Q: The target is a RidA family protein from Actinomycetes, possibly a single domain of it, and the binder is a nanobody.

Target: MIQSISGQTAMSKEGKHEHNGDVAAQLALSIDNIEAVLAEAGMSLSNLVRLNVYTTDVDLLFQHHGVLAGRLGAAGVSPTTTMLGVMRLAIPGQMVELEGTAVA

Starting design: EVQLVESGGGLVEAGGSLRLSCVASGLTDGFRRMAWFRQVPGQEREFVSHIRWRDGSTYYADSVKGRFTISRDNAKNAMYLQMNELKPDDTAVYYCAAMRLLGETPKRETYKIFWGQGTQVTVSS

How does the nanobody sit?

A: Interface scores from computation, rather than experiments, underlie the effects described here, and the structures are predictions too. Numbering is sequential along each chain, not an antibody scheme.

The nanobody covers a helical stretch and a strand of the target. Binder R33, A35, F37, A97, M99 and I113 surround the target's helical F62, while R33 and R52 form salt bridges with target D59. CDR3 runs alongside the strand, with binder Y111, E109 and K107 making backbone hydrogen bonds to target M83, G85 and, just beyond the strand, M87.

Q: The first trial is Y111R. This CDR3 tyrosine rests against target V58 and M83. What happens?

A: Predicted affinity decreases sharply, and the model cannot place the binder reliably. Arginine probably suits these nonpolar neighbors poorly, offering a flexible, charged chain in place of a broad ring. The starting design stays.

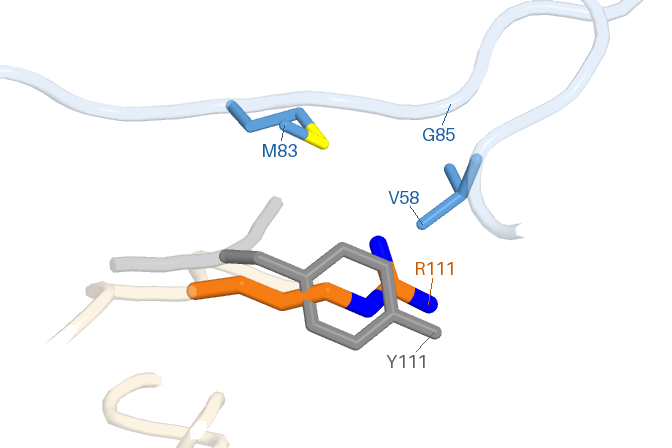
Y111R beside target V58, M83 and G85, with the old side chain gray, the new one orange and target residues blue. Here and below, any dashes link polar atoms that lie close in one sampled model; some don't hold up in repeat predictions, and the text doesn't count them.

Q: What about K107L+Y111K+I113V? Besides that tyrosine, it changes CDR3 residues touching target M87 (K107) and F62 and H65 (I113).

A: It ranks far lower, with no dependable pose. A charge at 111 and a shorter side chain at 113 could both weaken nonpolar packing, but their effects cannot be separated.

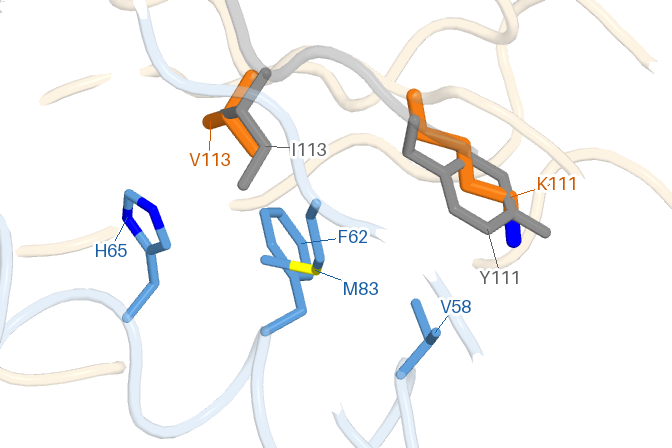
Y111K and I113V near target V58, F62, H65 and M83.

Q: Next is R33S+E109I+Y111H. In CDR1, R33 touches target V58, D59 and F62, while E109 and Y111 line the target strand.

A: This variant underperforms in silico, and its placement is uncertain. Serine cannot make the salt bridge, and histidine is smaller and more polar than tyrosine, so either may contribute.

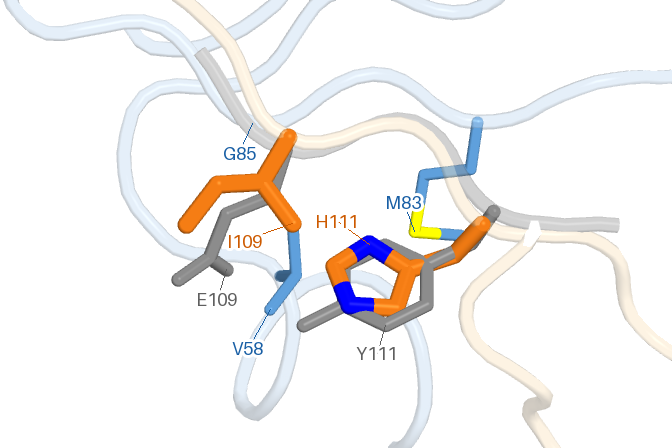
Y111H and E109I near target V58, M83 and G85.

Q: And L102R+T110I+Y111R? Within CDR3, L102 has no consistent partner, T110 lies against target L84, and Y111 covers V58 and M83.

A: It ranks far below the starting design, without a trustworthy pose. Y111R is costly enough alone to account for this, so little can be learned about the other mutations.

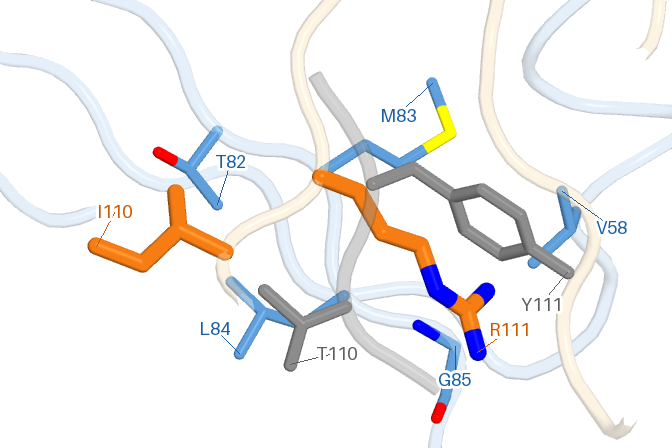
Y111R and T110I, overlaid on the earlier pose, near target V58, M83 and L84.

Q: How does I113S fare alone? The isoleucine sits against target F62 and H65.

A: Predicted affinity decreases steeply, and no clear binding arrangement emerges. A small, polar serine probably leaves those rings without the hydrocarbon surface that isoleucine supplies.

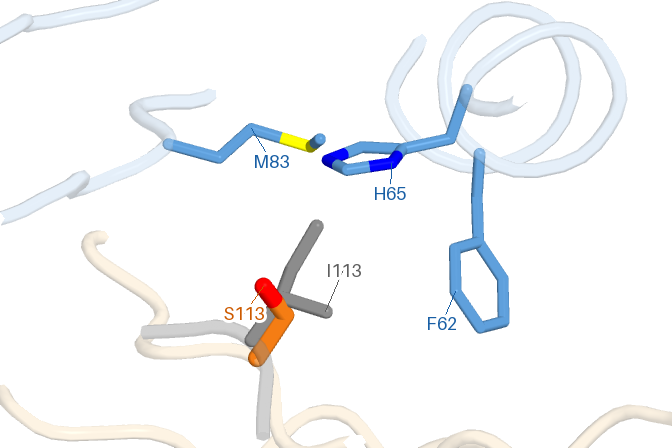
I113S beside target F62, H65 and M83.

Q: Then comes E109M+Y111E+K112Y. Binder E109 and Y111 hydrogen-bond to the backbone of target G85 and M83, and K112 grazes T80 and T81.

A: The combination underperforms badly in silico, leaving the pose unresolved. A negative charge at 111 plausibly suits the nonpolar patch no better than a positive one, though the accompanying mutations may matter.

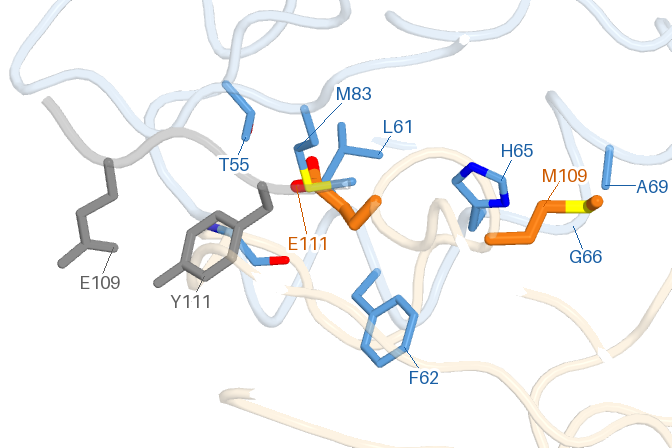
Y111E and E109M, overlaid on the earlier pose, with target residues including V58, F62 and M83.

Q: What of D29S+F31N+M99L? The CDR1 residues make no lasting target contact, while M99 in CDR3 meets target V58, F62 and M83.

A: Predicted affinity increases, making this the best design so far, and all three mutations carry forward. L99 keeps target F62 and M83 but leaves V58, and S29 and N31 stay off the interface. Binder H50 gains contact with target F62, and R52 fits closer against D59. Meanwhile, R33 loses its packing against target V58 and D59, though not its salt bridge, and F37 leaves H65.

The less flexible leucine may fit better beside target F62, or the CDR1 mutations may act through loop shape. None is tested alone.

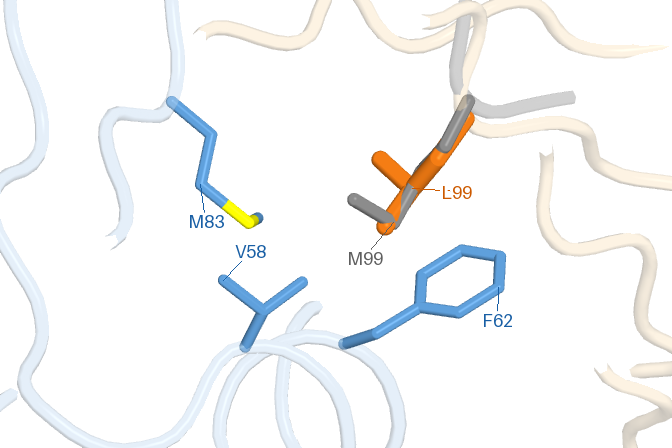
M99L beside target V58, F62 and M83.

Q: From there, what does L99Y+E109Q+K112Y do? Binder L99 contacts target F62 and M83, E109 pairs with G85, and K112 brushes T80 and T81.

A: It ranks much lower, and the binder has no convincing placement. Tyrosine may be too bulky for the space at 99, although any of the mutations could contribute.

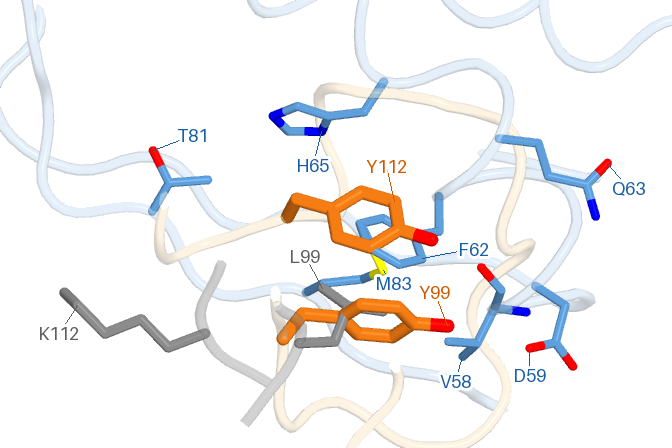
L99Y and K112Y, overlaid on the earlier pose, with target residues including F62, T81 and M83.

Q: And Y59R? The binder's Y59, in CDR2, only skims the target's D59 and Q63.

A: Predicted affinity decreases. The arginine settles against target Q63, and binder I113 gains M83. However, binder H50 loses its hydrogen bond to target D59 and its contact with F62, and R52 packs less closely on D59. An extra positive residue may disturb the group already arranged around that aspartate.

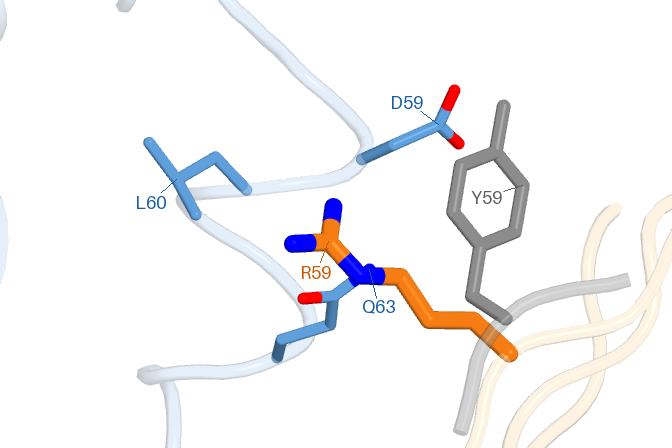
Binder Y59R near target D59, L60 and Q63.

Q: Next is R108M+E109M+T110W in CDR3. R108 and T110 lean on target L84, and E109 bonds to the backbone of G85.

A: This ranks lower than the best design so far. M108 moves to target V86, W110 stays on L84, and M109 keeps the backbone bond, which needs no particular side chain. Binder H50 loses target F62. The contacts offer no clear explanation, but the added hydrophobic bulk brings no net benefit.

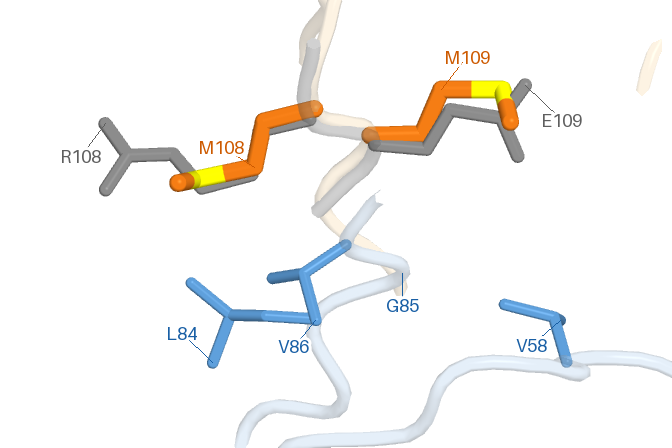
E109M and R108M near target V58, L84, G85 and V86.

Q: What about R33Y+H50E+R108G? Binder R33 and H50 both engage target D59 and F62, H50 also touches Q63, and R108 lies on L84.

A: A large decrease in predicted affinity follows. Y33 keeps target F62 but has no salt bridge, E50 puts a negative charge near D59, and G108 hardly reaches G85. Binder R52 also loses its salt bridge, and K107 its packing on target M87. New contacts with target G66 and Q63 do not compensate. Repulsion and lost charge pairing around the aspartate are the likely causes.

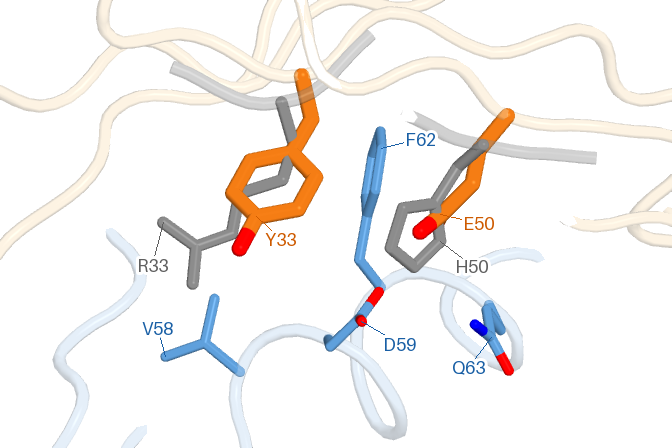
H50E and R33Y near target V58, D59, F62 and Q63.

Q: How about A35G? This CDR1 alanine points at target F62.

A: It outperforms the best design so far in silico and takes its place, so G35 carries forward. Glycine scarcely touches target F62, while binder Y59 now rests against target D59. Removing the methyl group may give the phenylalanine room and let neighboring residues settle closer.

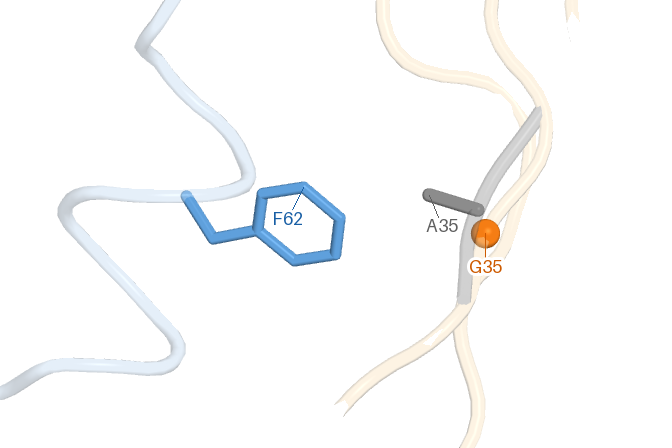
A35G beside target F62.

Q: Next is K107R+Y111V+K112E. Binder K107 lies against target M87, Y111 touches V58 and bonds to M83, and K112 grazes T80 and T81.

A: The variant ranks far lower. Neither R107 nor V111 holds a target contact, and E112 just brushes T81. Binder L102 reaches target L84, but E109 loses its bond to G85. CDR3 seems to come away from the strand, perhaps because valine cannot fill the tyrosine's space.

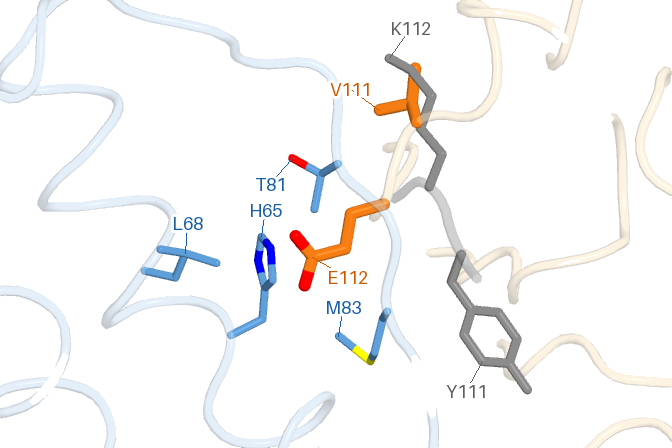
Y111V and K112E, with the old binder overlaid on the new pose, near target H65, L68, T81 and M83.

Q: And G35K+L99F+Y111L? Binder G35 lightly meets target F62, L99 touches F62 and M83, and Y111 touches V58 and M83.

A: It underperforms heavily in silico, with no credible pose. Larger residues at 35 and 99 could crowd target F62, and the tyrosine is gone too, so no single cause stands out.

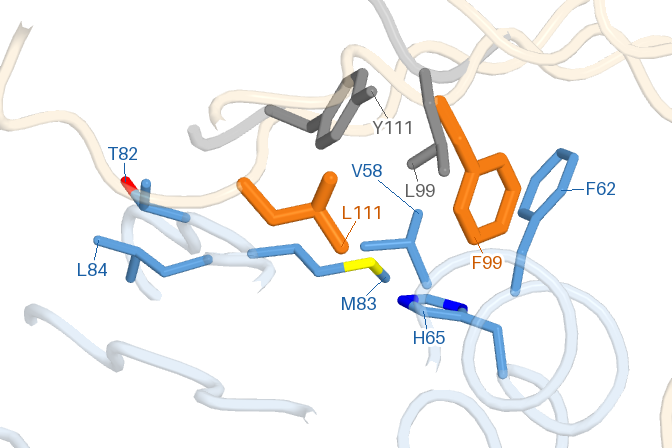
Y111L and L99F, overlaid on the earlier pose, with target residues including V58, F62 and M83.

Q: What does R108M+E109D+Y111Q do? Binder R108 skims target L84, G85 and V86, while E109 and Y111 make backbone bonds to G85 and M83.

A: Predicted affinity decreases greatly. The binder shifts, and none of the new residues keeps a stable contact. Binder F37, Y59 and L101 gain contacts with the target's helical stretch, but A97 leaves F62 and K107 leaves M87. Losing the strand pairing probably outweighs those gains.

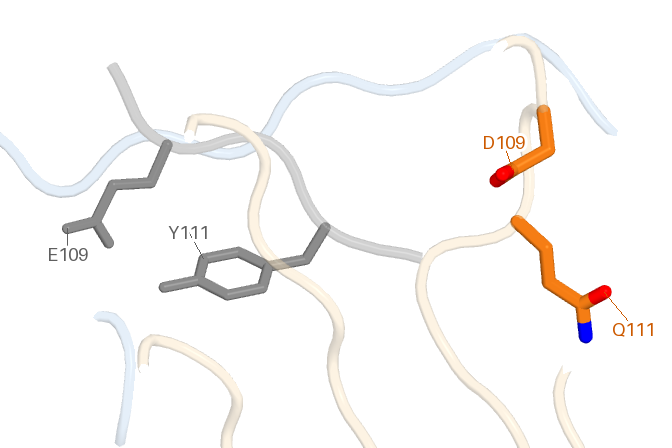
Y111Q and E109D, with the old binder overlaid on the new pose and no target residue near enough to draw.

Q: What about G35L alone, where the binder's glycine just grazes target F62?

A: It ranks far lower, and the model finds no reliable placement. With glycine ahead of alanine and leucine far behind, the likely explanation is that target F62 needs this space.

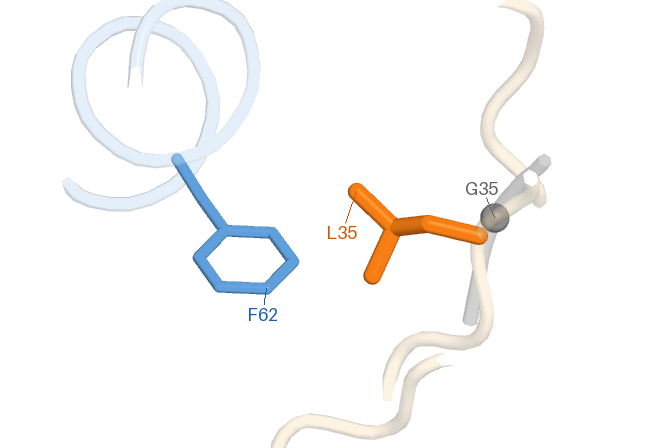
G35L beside target F62.

Q: Then there is L99M+R100V+K107G. Binder L99 touches target F62 and M83, R100 has no regular partner, and K107 rests on M87.

A: This underperforms in silico. M99 keeps the leucine's partners, V100 stays off the target, and G107 makes a backbone bond to M87 in place of side-chain packing. Binder R33 gains target V58, and Y111 and I113 pack against M83, while R52 loosens against D59. The result fits a preference for leucine at 99 without proving it, and the contacts do not clearly explain it.

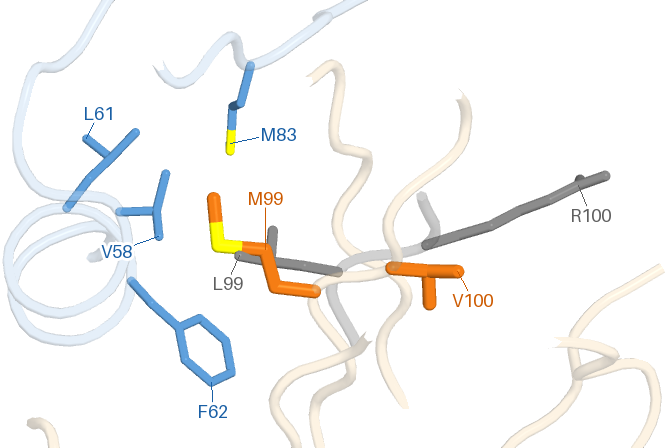
L99M and R100V near target V58, L61, F62 and M83.

Q: And L99M+T110S+Y111L? Binder L99 meets target F62 and M83, T110 meets L84, and Y111 touches V58 and bonds to M83.

A: Predicted affinity decreases by a wide margin, and the binder moves. M99 retains target F62 and M83, S110 only brushes P79 and T81, and L111 touches M83 without the backbone bond. Binder E109 loses its bond to target G85 and K107 leaves M87. Around target D59, binder R33 and Y59 gain interactions while R52 loosens. A nonpolar side chain at 111 may not be enough to keep CDR3 aligned.

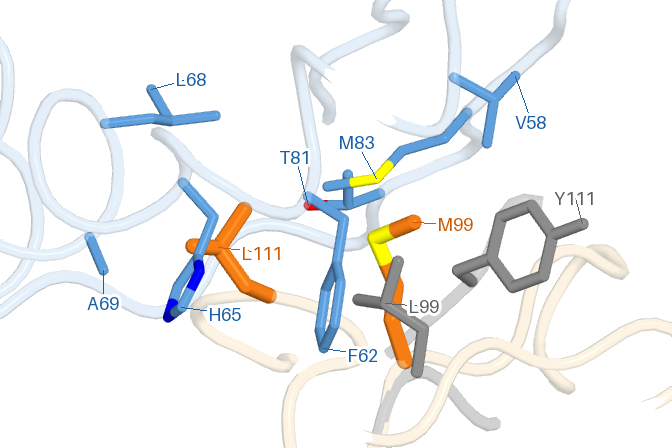
Y111L and L99M, with the old binder overlaid on the new pose, near target residues including V58, F62 and M83.

Q: Which design comes out best overall?

A: The one carrying D29S+F31N+A35G+M99L. It ranks far higher than the starting design, with a moderately confident predicted interface.

Final design: EVQLVESGGGLVEAGGSLRLSCVASGLTSGNRRMGWFRQVPGQEREFVSHIRWRDGSTYYADSVKGRFTISRDNAKNAMYLQMNELKPDDTAVYYCAALRLLGETPKRETYKIFWGQGTQVTVSS

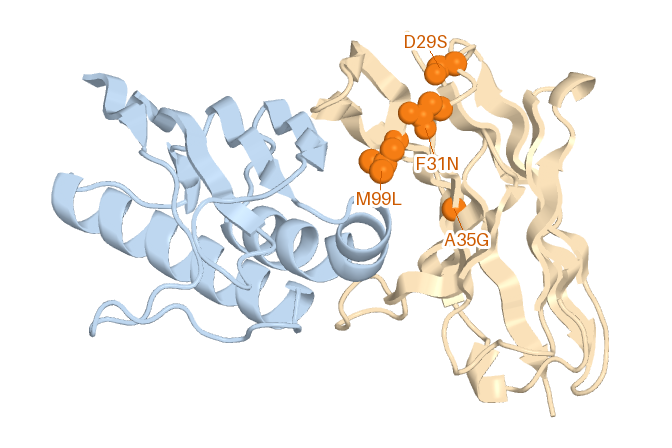
The final complex, with the target pale blue, the binder pale orange and side chains that differ from the start as orange spheres.

Q: What does this target want from a binder?

A: The predictions favor a nonpolar pocket with enough room for target F62: glycine at binder 35, isoleucine at 113 and probably leucine at 99, supported by F37 and A97. Bulk at 35 and a small polar residue at 113 are best avoided.

Around target D59, they favor keeping binder R33 and R52 for salt bridges, H50 for a hydrogen bond and Y59 for packing. Arginine at binder 59 is disfavored, and so, probably, is a negative charge at 50.

Along the strand, they favor CDR3 backbone pairing with target M83 and G85, with binder T110 against target L84 and K107 against M87. Tyrosine at binder 111, lying against target V58, appears central. Every variant replacing it ranks lower, although only arginine is tested alone, so the predictions favor leaving that ring in place.